The binder covers a patch of β-strands and adjoining loops on an HTH LytTR-type domain-containing protein from Aliidiomarina, where aromatic side chains lie among charged ones. It is a 76-residue minibinder that meets this surface with helices 1 and 3. All structures and binding outcomes here are computed predictions, not measurements.

Target sequence: MFDIHQELFAAKSAPGIVEVIRLSNVSHIKASGNYVDFELLNGHVFHRMTLTRLKEQLPAHFIQVHRSFIINLAHLQRLQSELGRYTECVLTGGKTVPIGKQYRKMLLDLLRIDQSDHVD

Starting binder sequence: MSPEEAEELRDALELLLDRSGITDAESTLRRMEELAATSNGALARLFRGWMEYFGPERVRAGLEALVEERRREAAQ

Predicted starting complex, target first:
Amino acid sequence: MFDIHQELFAAKSAPGIVEVIRLSNVSHIKASGNYVDFELLNGHVFHRMTLTRLKEQLPAHFIQVHRSFIINLAHLQRLQSELGRYTECVLTGGKTVPIGKQYRKMLLDLLRIDQSDHVD
Amino acid sequence: MSPEEAEELRDALELLLDRSGITDAESTLRRMEELAATSNGALARLFRGWMEYFGPERVRAGLEALVEERRREAAQ
């Protein structure tokens, strides 16, 4: 049997409306007011929750890379760099998400990427 | 409606205002009604859900109150 918390998330955008999200279809999540915006391959789903609390309910491969963004590592295709620094994640479908300064080292360490440029 | 429901509706209406970029209630309602009629996107589904739950009068009243509140805050 599958672990429902690893595969599905029940989002509530309005009373009586539950949209079941298959987490493998989520490329990233953006904080937007008092809602989080799940970006799916073919659309969006809103859920009323803080990003902090949402992190506690997501599988471990959902990684915060910016104060306002969580990405799904399964959808990470490459990092873009500017002037020797990795500044954006490129995800499935060509979507991009910024990498926050406070998150960059953690992300690069997680991915085992060499940081021979030194200044963060 | 309960205080929790009122807070949820307010949060949804704030999202609608922020995503629409529109600062008045009538224009925002018109935009949202257009989206609800022509789209099955997330914003349209959110708007339809609240319209179904509370009906157009309460949704409109909530939006009008929020826009008025924002107008008063901007005047200070």
């Amino acid at each position: 049997m599958f672990d429902i918390h690893q595969e599905l998330f029940a989002a509530k955008s309005a009373p009586g409306i539950v949209e079941v999200i298959r987490l493998s279809n989520v490329s990233h999540i953006k904080a937007s007011g008092n809602y989080v915006d799940f970006e799916l391959l073919n659309g969006h789903v809103f859920h009323r929750m803080t990003l902090t609390r949402l992190k506690e309910q997501l599988p471990a491969h959902f990684i915060q890379v910016h104060r306002s963004f969580i990405i799904n590592l399964a959808h990470l295709q490459r990092l873009q760099s500017e002037l020797g620094r990795y500044t954006e994640c490129v995800l499935t479908g060509g979507k991009t998400v910024p990498i926050g300064k406070q998150y960059r080292k953690m992300l690069l360490d997680l991915l085992r990427i060499d940081q021979s440029d030194h200044v963060d | 409606m309960s205080p929790e429901e009122a807070e949820e509706l307010r949060d949804a209406l704030e999202l609608l205002l922020d995503r629409s970029g529109i600062t008045d209630a009538e224009s925002t309602l018109r935009r949202m009604e257009e989206l609800a009629a022509t789209s099955n996107g997330a914003l349209a589904r959110l708007f339809r859900g609240w319209m179904e739950y509370f009906g157009p009068e309460r949704v409109r009243a909530g939006l009008e109150a929020l826009v008025e509140e924002r107008r008063r805050e901007a005047a200070q």

At the start, binder Leu15 and Leu46 lie against target Tyr35 and Phe46, while binder Trp50 and Tyr53 cover target Pro15. Binder Asp11, Arg19 and Arg45 form salt bridges with target Arg48, Asp37 and Glu19, respectively. Each candidate is built on and compared with the baseline, the best design so far.

When you put E7Q/A42Y/L43W into the binder, predicted affinity for the target falls steeply. No reliable binding arrangement emerges. In the baseline, binder Glu7 only grazes target Arg48, but Ala42 and Leu43 on helix 3 both meet target Phe46, with the alanine also against target His44. Two large rings may overcrowd this spot, though the substitutions cannot be judged separately.

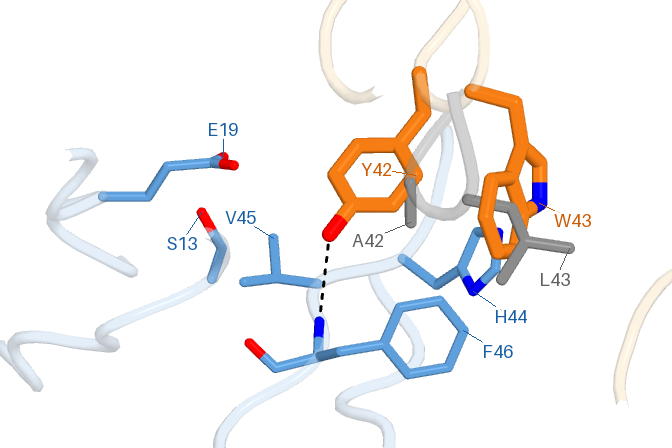
A42Y/L43W near target His44, Val45 and Phe46, with old side chains in gray, new ones in orange and target residues in blue. The close-ups each come from a single predicted structure, whose polar contacts are dashed; some don't hold up in repeat predictions, and the text doesn't count them.

If I had to sum up the prediction for E7F/A42I in a word, it'd be worse, and by a wide margin. The binder no longer docks convincingly. Since its position 7 is peripheral, suspicion falls on position 42, where a branched isoleucine may not fit the space that alanine's methyl occupies against target His44 and Phe46.

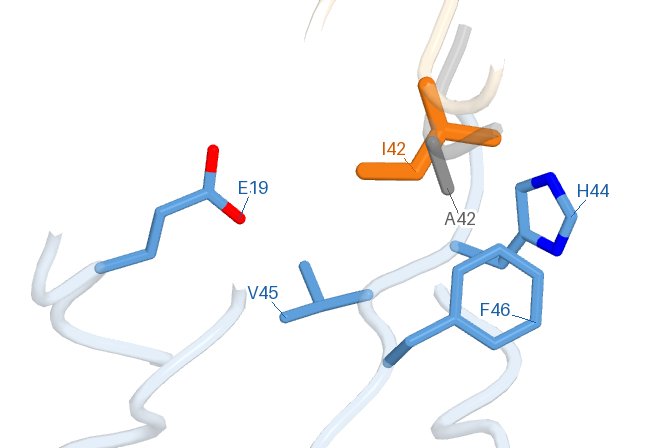
A42I beside target Glu19, His44 and Phe46.

Were the binder to take on D11F/A42E, the expected result would be a large loss of binding. Its placement becomes uncertain. Asp11 on helix 1 normally hydrogen-bonds to target Asn34 and pairs with target Arg48, and phenylalanine can do neither. Glutamate at binder position 42 also brings bulk and charge next to target Phe46, so either substitution could be responsible.

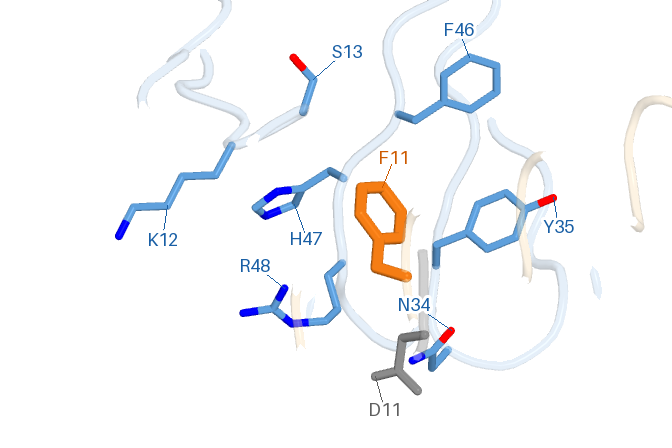
D11F among target Asn34, Tyr35 and Arg48.

When you put E8D/L46I into the binder, modelled affinity drops sharply. On helix 1, Asp8 keeps glutamate's contact with target Arg48 and adds a salt bridge. On helix 3, Ile46 still touches target Phe46 but trades target Tyr35 for Ser13. Packing is also lost between binder Asp11 and target Arg48, and between binder Trp50 and target Ala14. The pair may shift how the binder sits, at a cost the new bridge cannot repay.

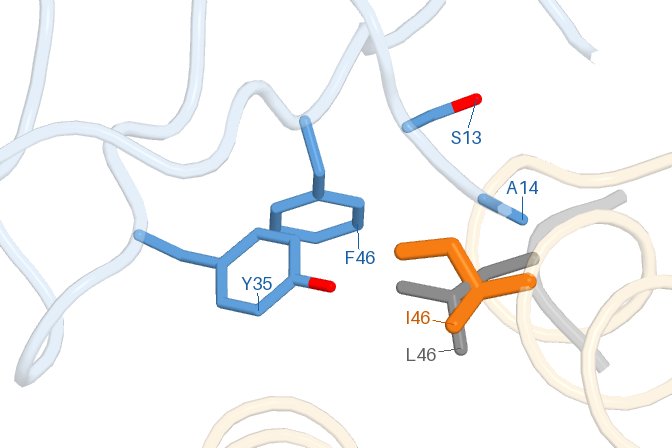
L46I with target Ser13, Ala14, Tyr35 and Phe46.

In a word, the computed verdict on L43Q/R45Q is worse. Binder Gln43 stays against target Phe46, but offers a polar amide where leucine offered hydrocarbon. Binder Gln45 gives up arginine's salt bridge to target Glu19 and its hydrogen bond to the backbone of target His44, and only skims the surface. Binder Trp50 also slips off target Ala14. The lost polar anchoring plausibly accounts for part of the decline.

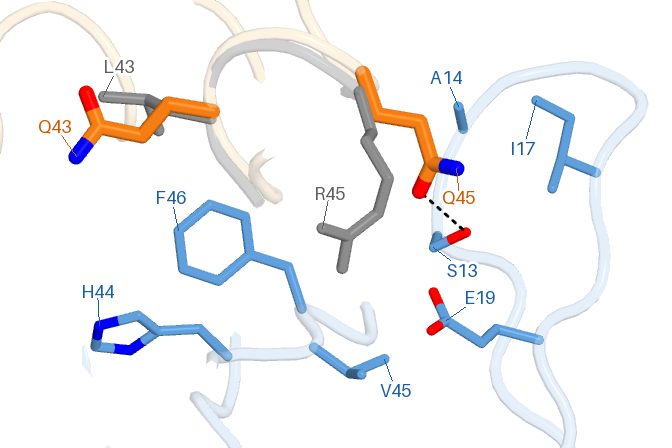
L43Q/R45Q near target Ile17, Glu19, His44 and Phe46.

Were the binder to carry E7H/L15K/L46I, the predicted result would be much weaker binding. The complex is too uncertain for new contacts to be read. Binder Glu7 has little contact to lose, whereas Leu15 and Leu46 both cover target Tyr35 and Phe46. Burying a lysine's charge there is probably costly, although L46I may contribute too.

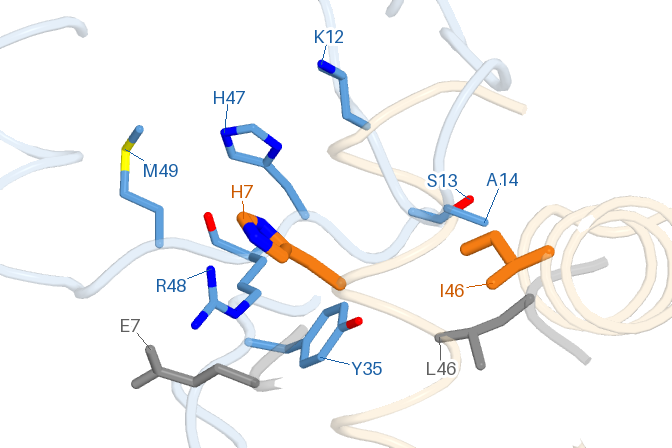
E7H/L46I, with the candidate laid onto the baseline's pose, near target Ser13, Tyr35 and Arg48.

Put A42I/L46W/G49Y into the binder, and computed affinity falls a long way. No dependable docking is found. All three substitutions enlarge the target-facing side of helix 3, where Ala42 and Leu46 meet target Phe46 and Gly49 just brushes target Ala14 and Ile17. The combined bulk may hold the helix away from the strands.

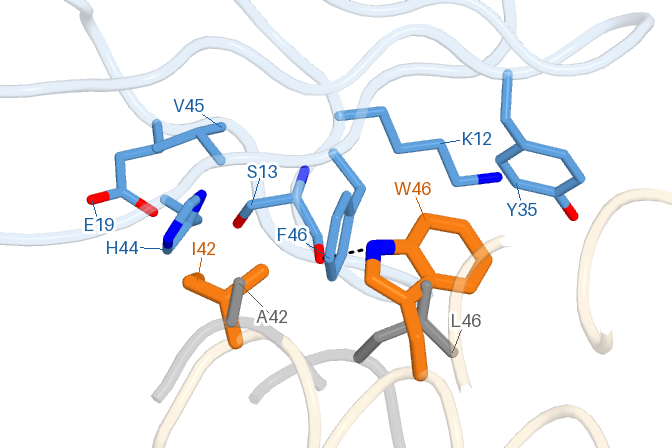
A42I/L46W alongside target Tyr35, His44 and Phe46.

If I had to sum up E8A/A12I/W50Q, it'd be far worse in the prediction. The binder finds no well-defined position. In the baseline, its Glu8 rests against target Arg48 and its Ala12 against target Tyr35, while its Trp50 covers target Ala14 and Pro15 and hydrogen-bonds to the backbone of target Ser13. Losing that aromatic cover is one possible cause, entangled with the two changes on helix 1.

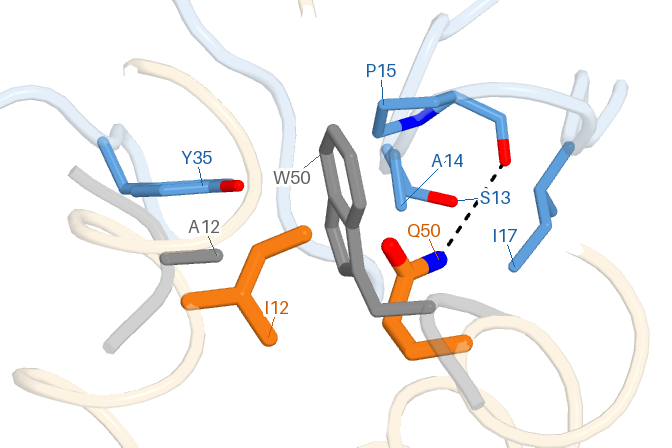
A12I/W50Q near target Ser13, Ala14, Pro15 and Tyr35.

Were the binder to take on E8W/A12W, the modelled result would be a loss of binding. On helix 1, Trp8 keeps the contact with target Arg48 and reaches target Pro15, and Trp12 lies on target Tyr35 as alanine did. Binder Leu46 also picks up target Ser13. These contacts do not explain the decline, and touching more of the target is evidently no guarantee of a better design.

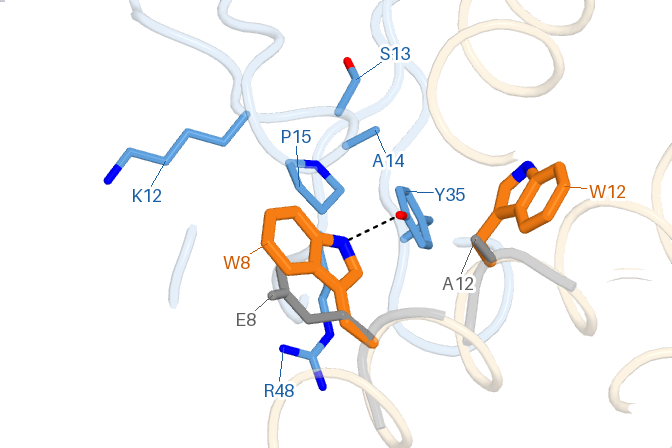
E8W/A12W with target Pro15, Tyr35 and Arg48.

When you put E8D/L46A into the binder, predicted affinity falls. Binder Asp8 again bridges to target Arg48, but Ala46 hardly reaches target Phe46 and leaves target Tyr35. Other binder residues rearrange: Trp50 moves from target Pro15 to Tyr35, Phe54 meets that proline, and Ala12 loses that tyrosine. A methyl group may be too small to fill the space at binder position 46.

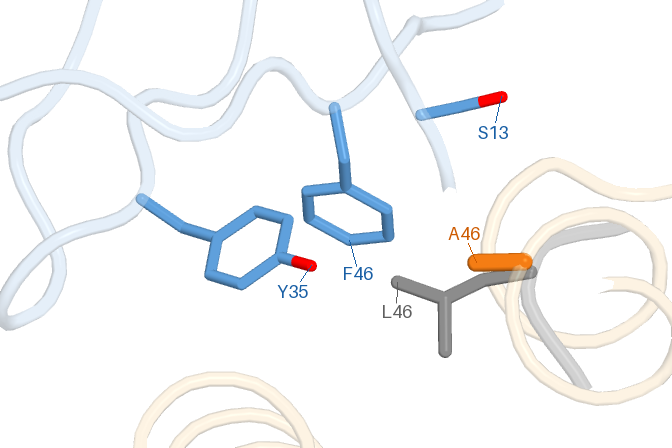
L46A beside target Ser13, Tyr35 and Phe46.

My word for the modelled effect of D11Q/L43M/Y53I would be worse, greatly so. No trustworthy complex results. Glutamine at binder position 11 can still form hydrogen bonds but has no charge to pair with target Arg48. The other substitutions reshape the binder's contacts with target Phe46 and Pro15, respectively, so the cause remains unresolved.

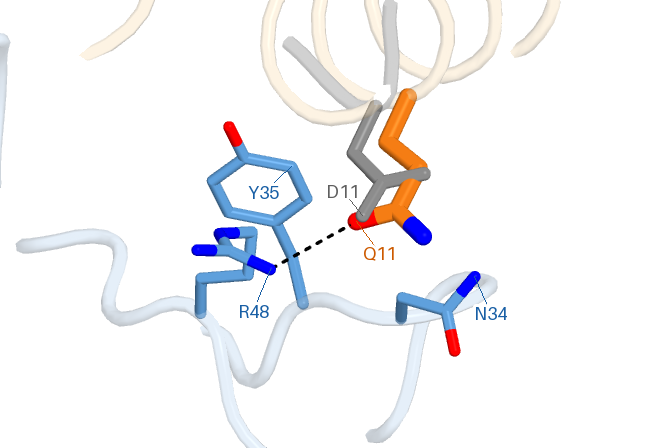
D11Q facing target Asn34, Tyr35 and Arg48.

Were the binder to adopt D11Q/Y53L, a severe loss of binding would be expected. Docking is again unreliable, this time with binder Leu43 intact. The recurring loss of binder Asp11 suggests that its charge matters beside target Arg48. However, both D11Q candidates also replace the ring of binder Tyr53 over target Pro15 with an aliphatic side chain, which could matter as well.

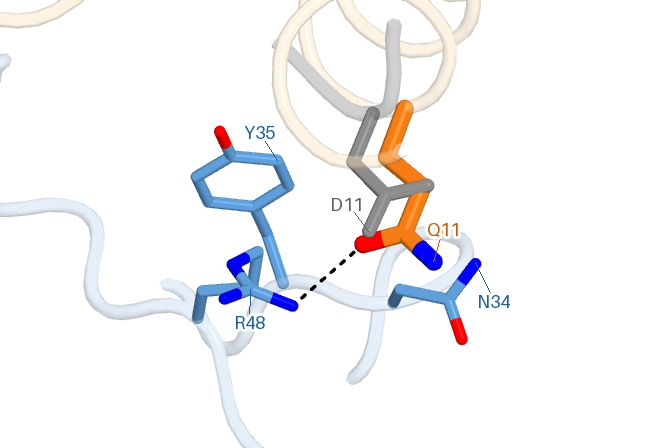
D11Q with target Asn34, Tyr35 and Arg48 around it.

When E7I/E8L/R45D goes into the binder, computed affinity plunges. The binder cannot be placed with any certainty. Helix 1 loses two acidic side chains near target Arg48, and binder position 45 turns from positive to negative beside target Glu19. Replacing a salt bridge with like charges is a likely source of trouble.

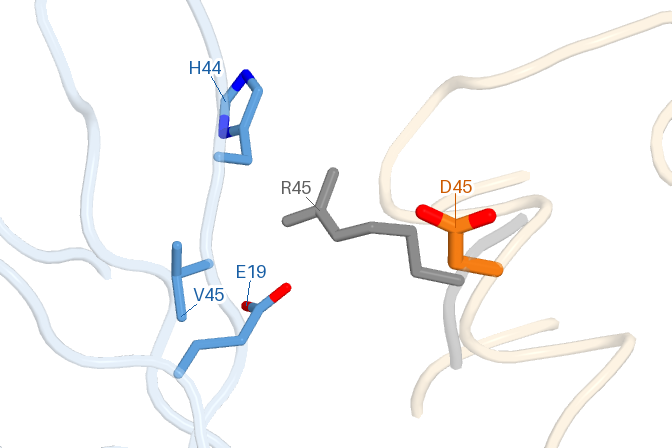
R45D near target Glu19, His44 and Val45.

Summed up in a word, the prediction for E8I/R45Q is worse. Binder Ile8 still leans on target Arg48, but Gln45 makes only glancing contact with target Glu19, without the salt bridge or the hydrogen bond to target His44. Every replacement of binder Arg45 has accompanied a decline, suggesting that its reach and charge suit this site. The starting design remains the baseline.

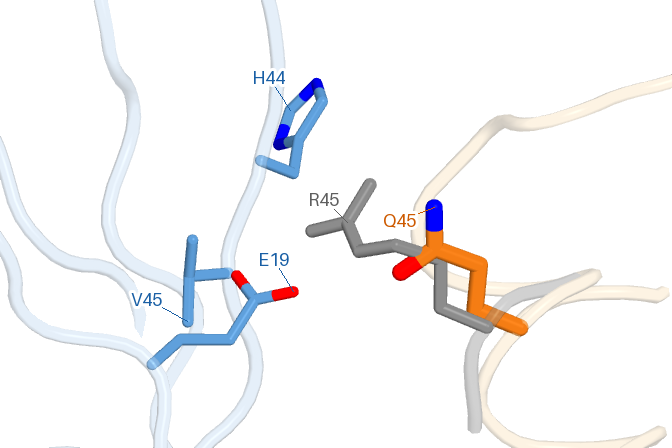
R45Q beside target Glu19, His44 and Val45.

Were the binder to take on E7Q/W50F/Y53H, the predicted result would be an improvement in binding. Binder Phe50 covers target Ala14 and Pro15 as tryptophan did, despite giving up the hydrogen bond to target Ser13, and binder His53 keeps a ring on Pro15. Binder Gln7 remains marginal at target Arg48, while binder Asp11 gains contact with target Tyr35. Smaller rings may settle more comfortably around the proline, though no substitution is isolated. All three carry forward as the new baseline.

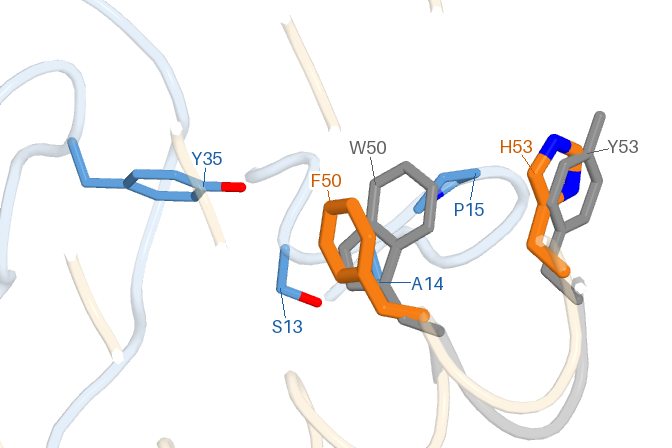
W50F/Y53H with target Ser13, Ala14, Pro15 and Tyr35.

When you put Q7E/F50Y/H53M into this baseline, expected affinity falls. Binder position 7 still only brushes target Arg48. Binder Tyr50 keeps target Pro15 and gains a hydrogen bond to target Tyr35 but loses target Ala14, while binder Met53 takes over histidine's contact with the proline. Binder Arg45 also loses its bond to the backbone of target His44. The added hydroxyl or the missing ring may nudge helix 3 out of place, and the baseline stands.

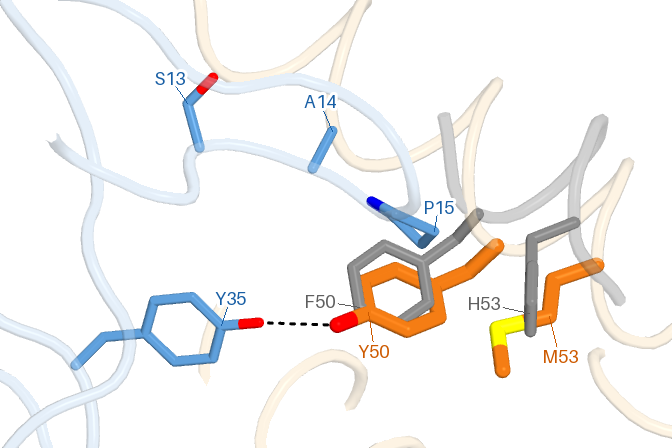
F50Y/H53M near target Ala14, Pro15 and Tyr35.

If I had to sum up the computed effect of A12G/L46V in a word, it'd be better. Binder Gly12 scarcely reaches target Tyr35, and binder Val46 leaves that ring for target Ser13 while keeping target Phe46. Binder Asp11 also comes off the tyrosine, and binder Phe54 gains target Pro15. Trimming both side chains may let the helices seat differently. Yet isoleucine at binder position 46 touched the same target residues in a far poorer candidate, so contacts alone do not explain the gain; size or the accompanying substitutions may decide it. Both substitutions are kept.

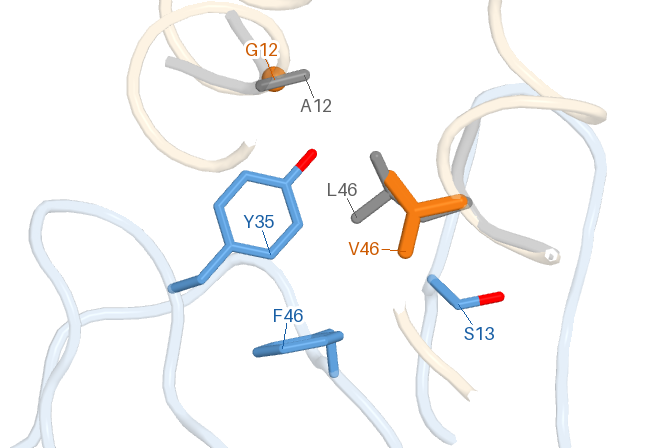
A12G/L46V beside target Ser13, Tyr35 and Phe46.

The best design overall carries E7Q/A12G/L46V/W50F/Y53H. It is predicted to bind far better than the start, and its interface is modelled with confidence.

Final binder sequence: MSPEEAQELRDGLELLLDRSGITDAESTLRRMEELAATSNGALARVFRGFMEHFGPERVRAGLEALVEERRREAAQ

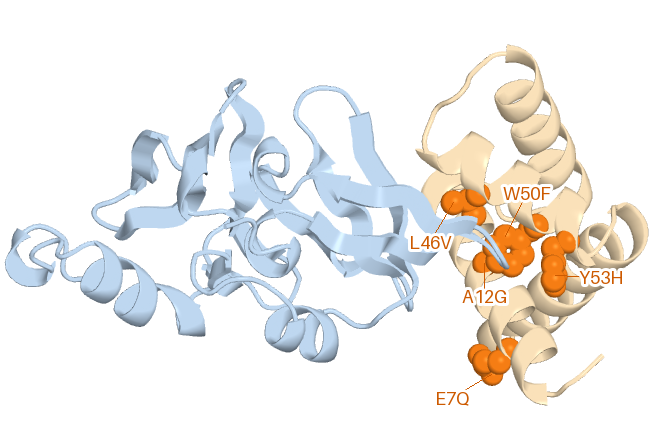
The whole final complex, with the target in pale blue, the binder in pale orange and side chains that differ from the start as orange spheres.

For this target, the predictions favor a compact hydrophobic center bordered by complementary charges. Binder Leu15, Ala42, Leu43 and Val46 gather around target Phe46, with Leu15 also covering target Tyr35. At the border, the favored design has an acid at binder position 11 for target Asn34 and Arg48, and an arginine at position 45 for target Glu19 and the His44 backbone. Binder Glu8 pairs with target Lys12 in the final complex, and binder Arg19, never varied, with target Asp37. Around target Pro15, the predictions favor modest rings, supplied by binder Phe50, His53 and Phe54.

They disfavor enlarging binder Ala42 or placing bulk at position 12, introducing charged or polar side chains at positions 15 and 43, removing the charges at 11 and 45, and giving up the rings at 50 and 53. Every candidate changes several residues, so these preferences are inferred from combinations. Together they point to side chains sized to fit this surface, with the salt bridges left intact.